The target is exo-alpha-sialidase from Poribacteria bacterium.

Target sequence: MASRKCGYSENSASTNSMARSPDDGQTWQNLPLSQCGRTNDWAVLQGQLYVAGQKGVGRWSETLQTWEYPMDGLPIDNAEDSNDRPYVYSFAVRGGYLFAGLAAHGVYVFEAQSETWAAMGLQGLSIDALLSYGDGLYVGTRDHGIYRAELPVIPPVSVQPQGKTVTTWARVKQTTHKRD

Starting minibinder sequence: MKTREEVREEFRELRRYVREERRRPIDYEEELEIWLEIQEAGREAVDAGMSPREIIEIRKELRRALEERARR

Computed backbone of the complex, before any changes:
């Protein structure tokens, strides 16, 4: 009998819980509730489950059997105040990177090696949707249309002193009332 | 594995469900469940080769409609 990989799914019995299956969906086990509040999205990066919520980002540690909260670099004014954590609407995964769309703060990218988030632009905008498509990252903003990050400008965040993320955003099409 | 047309039909079903008039708002659990279905349909749409513009516009429409139905 061939073994199958484990999976994750939203548990419909709870508004912020996740479940995992080690047997290709034949049995399911609820994970404990995270501290991220309402879950808005989820993604898998390098075999690890990430959840996007009202109060930031959670990651399930299979090794420790607990939630971690890898939020270094997100726009948090007071880390001890859970109400200062960012509202995260959406995820996208591309090329070993996790991207997050935030309310009012634009797009952030997570580098797993450094475990830090870096801003990728569109700051001040609320991001309704992220989409990894073809060789680009497409971003649906609430009020400012759709943007695309071109291929050569999605570099990883670097711990080197000059490692700045440079992203060129181009508007794809006007999708709102005419404005400039 | 889904075709473009199968994914478009899934979006149409979600649209009908979200836009159905009800006397009471959609509760928090239902809102979350529907939103996650919308996000997953978007990922299926990518795999089916739908254009990024179509996918994003549908997801934005559905998010707005869901928030209007779920007003707290």

All structures and outcomes here come from computed predictions rather than from measurements.

## Round 1: E33→Y

The replacement E33→Y, in the binder's second helix, is predicted to be strongly beneficial. The model cannot place the starting design on the target with confidence, so there are no earlier contacts to compare. With tyrosine at position 33 the binder finds a position, and the new ring rests against target Y8.

Trading a charged carboxylate for an aromatic ring offers a broad surface for packing, which may be what helps the binder settle. This variant becomes the parent, the design on which the next replacement is made.

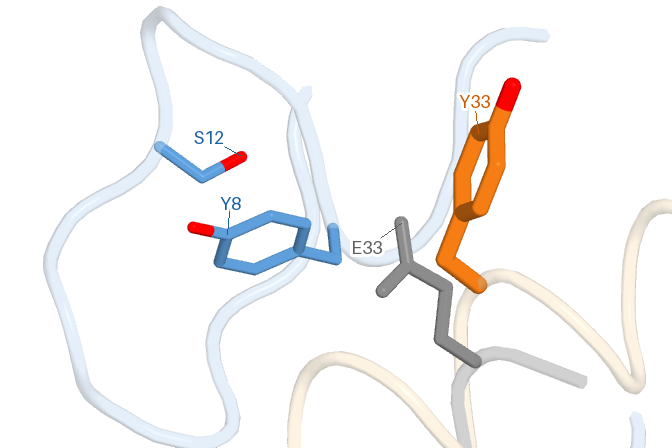
The binder's E33→Y replacement, with the old side chain in gray, the new one in orange, and target Y8 and S12 in blue. Throughout, dashed lines are the polar contacts of just the one model drawn; a bond that most other predictions lack is treated as absent in the text.

## Round 2: Q39→T

Predicted binding is essentially unchanged by Q39→T, further along helix 2. The parent's glutamine hydrogen-bonds to target D41 and W42, including the backbone of W42. Threonine keeps a hydrogen bond to D41 but only packs against W42.

Threonine is shorter than glutamine, yet its hydroxyl can still donate to a carboxylate. The result suggests that the hydrogen bonds to W42 are dispensable, or that the new packing makes up for them. With nothing gained, the parent keeps Q39.

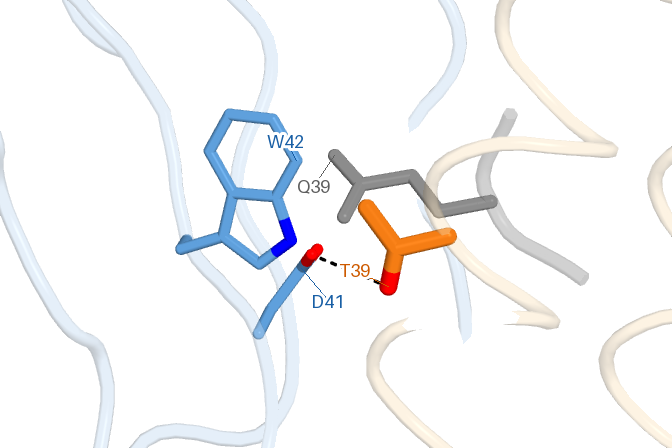
Binder Q39→T beside target D41 and W42.

## Round 3: R63→I

With R63→I in helix 3, the design is less likely to bind, by the model. The arginine hydrogen-bonds to the target backbone at N40, Y89 and D128, and it also lies against Y89. Isoleucine only grazes D128.

Contacts along helix 2 rearrange too. Binder W35 now meets target Y89, binder L36 moves from target W42 to T39, and binder Q39 trades target D41 for the backbone of N40. The likely problem is that exposed backbone carbonyls call for a hydrogen-bond donor, and a short, branched hydrocarbon has neither the donors nor the reach. R63 stays.

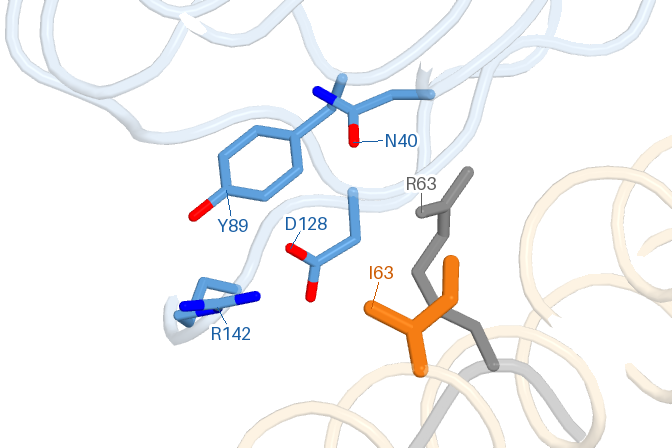
Binder R63→I with target N40, Y89, D128 and R142.

## Round 4: R59→K

R59→K, also in helix 3, improves predicted binding. The arginine forms a salt bridge with target D41 and a hydrogen bond to the backbone of target L130, whereas the lysine makes only glancing contact with A129 and L130. Elsewhere, binder E29 loses its bond to the backbone of target N16, and binder Y33 leaves target Y8.

These contacts do not explain the gain, since the visible changes are mostly losses. Lysine keeps the positive charge with a smaller head group, and evidently the salt bridge is not something this design needs. K59 is carried forward.

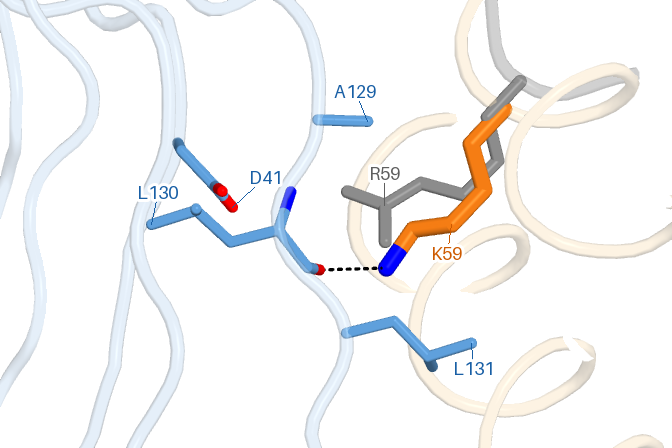
Binder R59→K near target D41, A129, L130 and L131.

## Round 5: R53→H/I56→V/E67→K

The helix 3 combination R53→H/I56→V/E67→K is predicted to be deleterious. At position 53, arginine's contact with target I146 gives way to histidine's contact with V172. Binder I56 sits against target L131, Y138, V139 and I146, while the smaller valine reaches only L131 and I146. Binder E67 has a salt bridge with target R142, but lysine there finds no lasting partner.

The binder also shifts, and its R63 loses the bond to the backbone of target D128. Thinner hydrophobic packing and the broken salt bridge are both plausible causes, though this round cannot separate them. None of the replacements is kept.

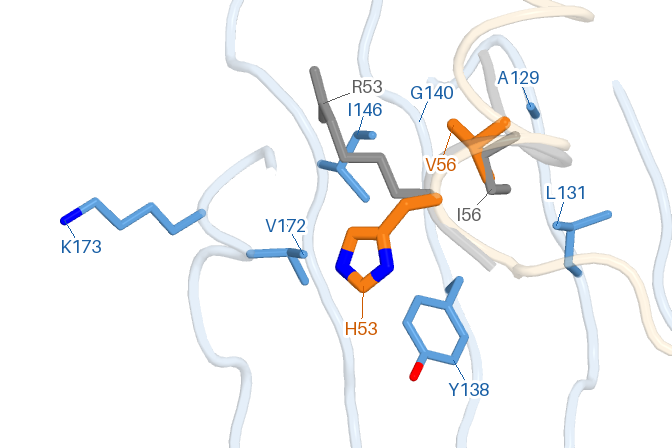
Binder I56→V and R53→H among target residues including L131, Y138, I146 and V172.

## Round 6: Y28→F/L32→R

Back in helix 2, Y28→F/L32→R makes the design more likely to bind, according to the model. Binder Y28 leans on target R38, and phenylalanine keeps that contact while adding target L33. At position 32, leucine's packing against target M18 is exchanged for arginine's hydrogen bonds to the backbone of target W28 and L31. The binder moves on the surface, and its W35 gains contact with target N40.

Removing the tyrosine hydroxyl may suit a nonpolar neighbor such as leucine, and arginine is well equipped to reach backbone carbonyls. Either could account for the gain, and both enter the new parent.

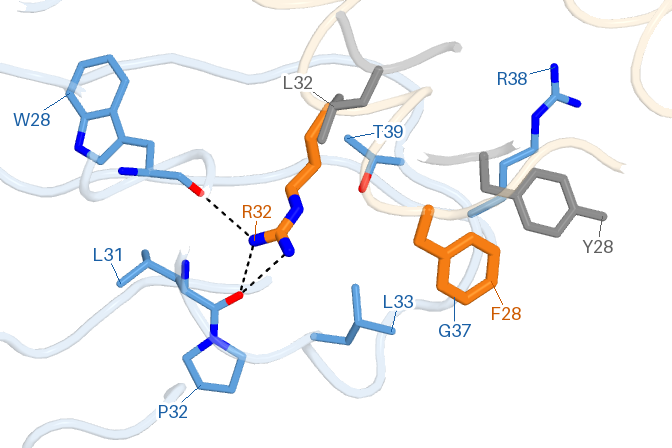
Binder L32→R and Y28→F with target residues including W28, L31, L33 and R38.

## Round 7: E31→R/R32→L/Y33→E

Predicted binding is improved by E31→R/R32→L/Y33→E, which reverses the charge at position 31 and restores the starting residues at 32 and 33. Binder E31 has a salt bridge with target R38, and the new arginine hydrogen-bonds to target N40 instead. Leucine at 32 gives up the arginine's backbone bonds and settles against target T39. Binder Y33, by now only brushing target C6 and Q29, becomes a glutamate close to target E10, a pairing of like charges that would normally be unfavorable.

The pose shifts again, with binder W35 gaining a hydrogen bond to target D41 and binder E29 one to the backbone of target T15. No single replacement can take the credit from this round alone. It does show that the tyrosine that helped so much in round 1 is no longer required. All three replacements pass into the parent.

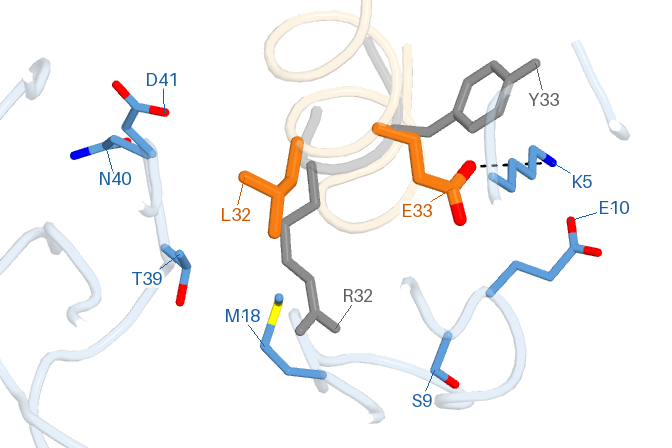
Binder R32→L and Y33→E, with the old binder laid onto the new pose, near target residues including E10, M18, T39 and N40.

## Round 8: R64→E

R64→E in helix 3 sharply reduces predicted binding. The parent's arginine is in mixed company, forming a salt bridge with target D143 while lying near the positive charge of target R142. Glutamate might in principle pair with R142, but it makes no stable contact with the target at all.

The binder shifts, separating its I56 from target G140 and breaking the bond between its E29 and the backbone of target T15. The attraction to D143 seems to be worth more than any repulsion from R142 costs. The parent retains R64.

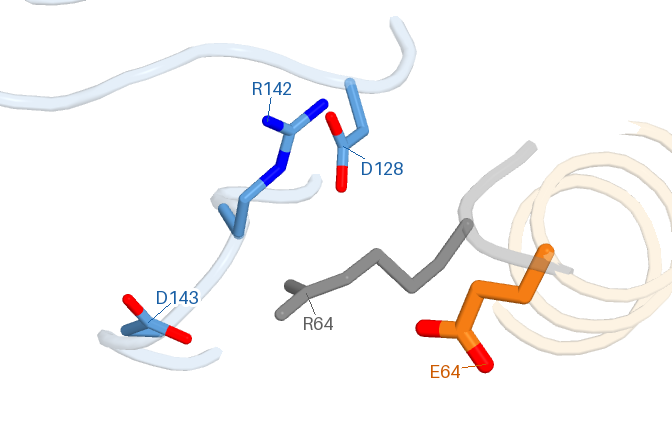
Binder R64→E alongside target D128, R142 and D143.

## Round 9: R31→E

Restoring the starting glutamate with R31→E is predicted to be strongly deleterious. The hydrogen bond to target N40 disappears, and the salt bridge with target R38 returns. Farther away, binder K59 loses a bond that it makes in the parent to the backbone of target L130, and binder R53 leaves target V172. New contacts from binder W35 and K60 apparently do not compensate.

This round isolates one part of round 7 and shows that R31 matters in the current parent. A salt bridge may look like the better interaction, but arginine's bond to N40 perhaps supports a better arrangement of the whole interface. R31 stays.

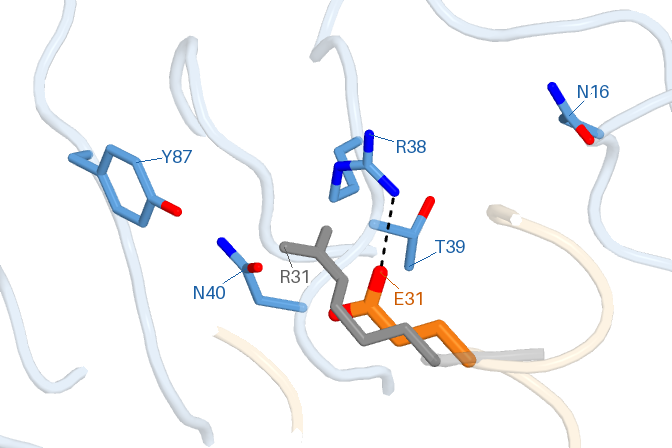
Binder R31→E with target N16, R38, T39, N40 and Y87.

## Round 10: R31→E/Q39→R/M50→I

A design carrying R31→E/Q39→R/M50→I is far less likely to bind, by the model. Position 31 again swaps target N40 for a salt bridge with R38. At position 39, glutamine's hydrogen bond to target D41 becomes a salt bridge, and the arginine also packs against target W42 and bonds to its backbone. In the binder's loop, position 50 hydrogen-bonds to target Y133 through its own backbone with either side chain.

The pose changes, and binder E29 and L32 lose target T15 and T39, respectively. Since R31→E causes a large drop by itself, the other replacements need not be harmful, but they fail to rescue it. The parent is unchanged.

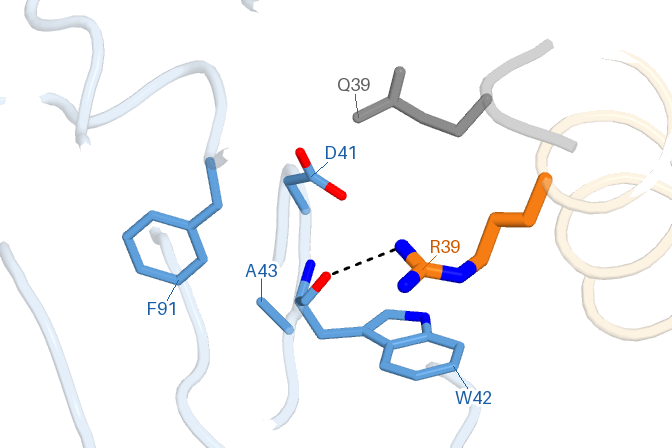
Binder Q39→R next to target D41, W42, A43 and F91.

## Round 11: Q39→N

Q39→N is predicted to be neutral. Asparagine carries the same amide as glutamine on a chain one carbon shorter, and it still hydrogen-bonds to target D41. Binder R63 gains a bond to the backbone of target D128, while binder E29 lets go of target T15.

Together with round 2, this suggests that position 39 accepts different polar side chains that can reach D41. The parent continues with Q39.

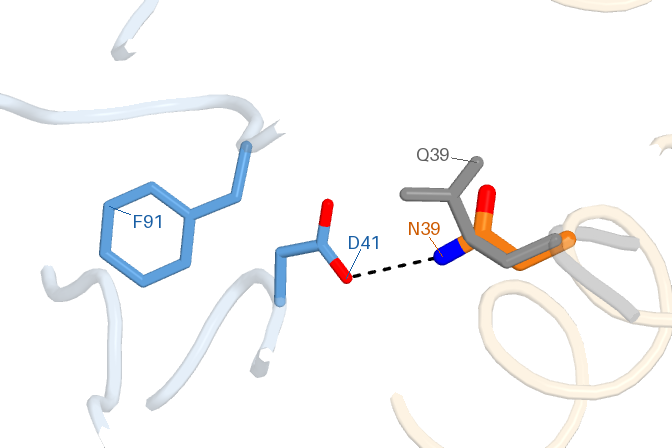
Binder Q39→N with target D41 and F91.

## Round 12: S51→D/I56→Y

Predicted binding falls steeply with S51→D/I56→Y, and the model can no longer place the binder reliably. In the parent, loop residue S51 only skims target Y133. Binder I56, by contrast, nestles in a largely hydrophobic patch formed by target A129, L130, L131, Y138, V139, G140 and I146.

Tyrosine may be too bulky for that site, and its hydroxyl would need a polar partner. That makes it the natural suspect, although the new negative charge at position 51 cannot be ruled out. Both replacements are discarded.

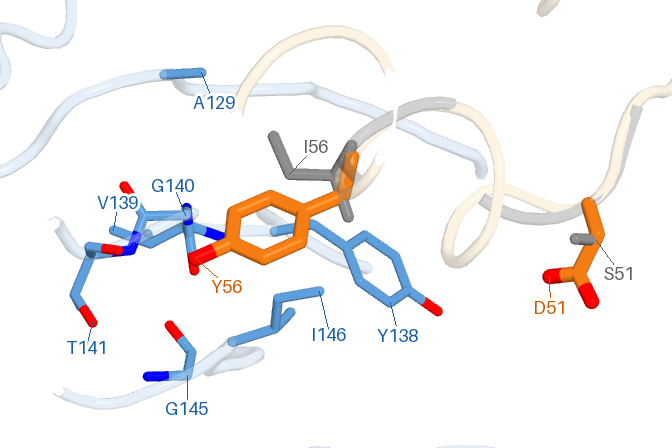
Binder I56→Y and S51→D, laid onto the parent's pose, with target residues including A129, Y138, V139, G140 and I146.

## Round 13: E10→M

In the binder's first helix, E10→M leaves predicted binding about where it was. Neither glutamate nor methionine makes a persistent contact with the target from this position, which probably explains the indifference. A few contacts change elsewhere, with binder E67 gaining a hydrogen bond to target Y87 and binder E29 losing one to the backbone of target T15. The replacement is not adopted.

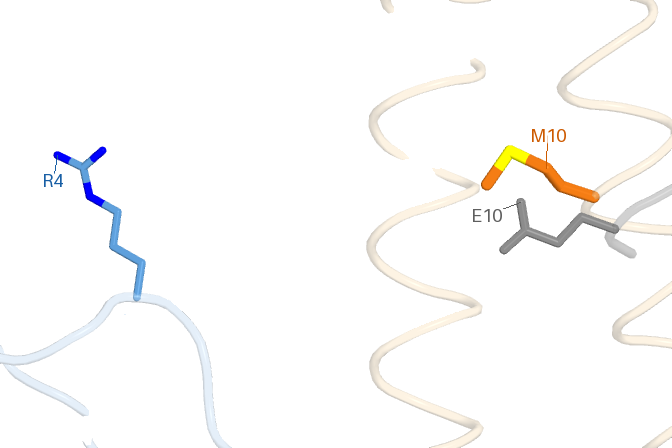
Binder E10→M, shown with target R4.

## Round 14: R63→P

The model finds R63→P strongly deleterious, and it gives no trustworthy placement for the variant. The parent's arginine hydrogen-bonds to the backbone of target N40 and Y89 and lies against Y89 and D128.

Proline cannot donate those bonds, and because it lacks a backbone NH it may also distort helix 3. Isoleucine fared poorly here too, so losing the arginine is probably part of the cost, with helix disruption a possible addition. R63 remains.

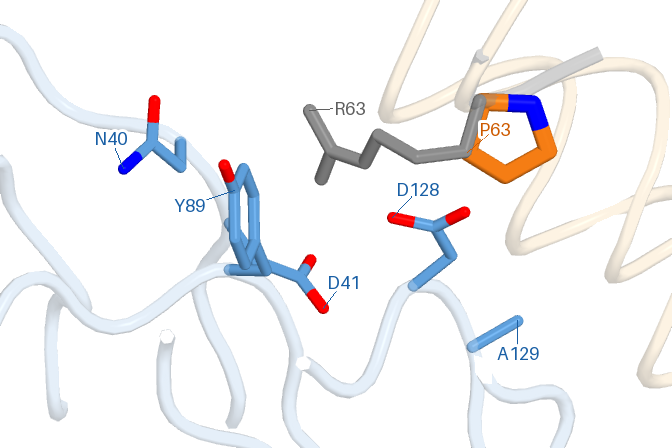
Binder R63→P, laid onto the parent's pose, with target N40, D41, Y89, D128 and A129.

## Round 15: R31→L

With R31→L, predicted binding is greatly reduced. The parent's arginine hydrogen-bonds to target N40, which a leucine side chain cannot do, and the variant's pose is too uncertain to read new contacts from.

Because uncharged leucine fails as well as glutamate, the loss in round 9 is unlikely to be just a matter of adding a negative charge. Arginine itself seems to contribute, through its reach, its charge or its hydrogen bonding. The parent keeps R31.

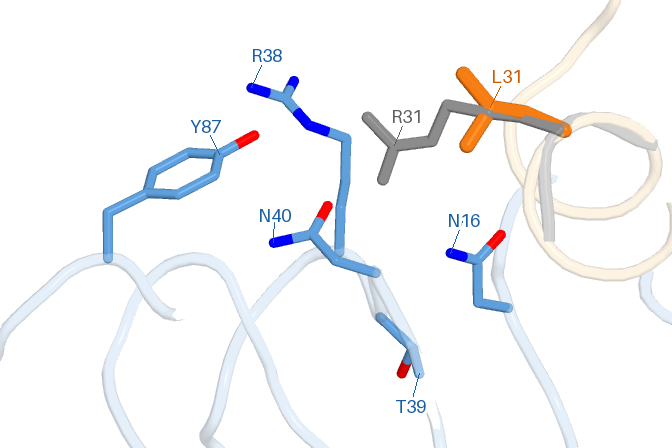
Binder R31→L, laid onto the parent's pose, with target N16, R38, T39, N40 and Y87.

## What the target wants

The best design is the one from round 7. It differs from the start by Y28→F/E31→R/R59→K, has a confidently modelled interface, and is predicted to be far more likely to bind.

Final sequence: MKTREEVREEFRELRRYVREERRRPIDFEERLEIWLEIQEAGREAVDAGMSPREIIEIKKELRRALEERARR

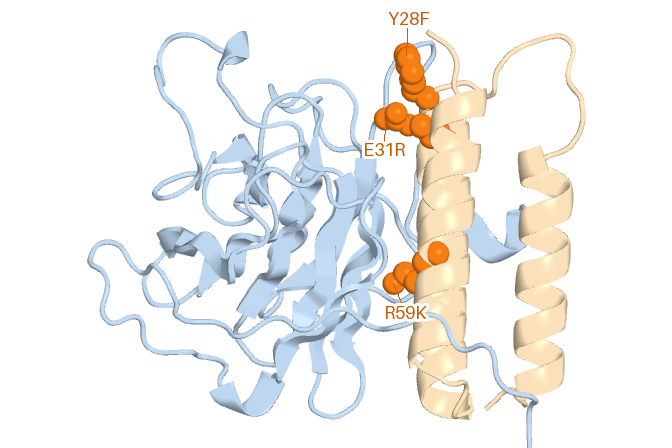
The whole final complex, with the target in pale blue, the binder in pale orange, and the side chains that differ from the start as orange spheres.

The predictions favor a binder that meets this target with helices 2 and 3. On helix 3, they favor isoleucine at 56 for the hydrophobic patch around target L131, Y138 and I146. Designs with a smaller or larger residue there do worse, though both carry other replacements. They also favor arginine at 63 to bond to the target backbone at N40 and Y89, arginine at 64 to pair with target D143, and lysine over arginine at 59.

On helix 2, the clearest preference is for arginine at 31, facing target N40. Binder W35 and Q39 both hydrogen-bond to target D41, and threonine or asparagine serves about equally well at 39. Binder F28 and L32 supply nonpolar packing against target R38 and T39, although neither is tested alone.

The predictions argue against glutamate or leucine at 31, isoleucine or proline at 63, and glutamate at 64. They also caution against choosing a residue just for its salt bridge: at both 31 and 59, the favored side chain is one that gives a salt bridge up.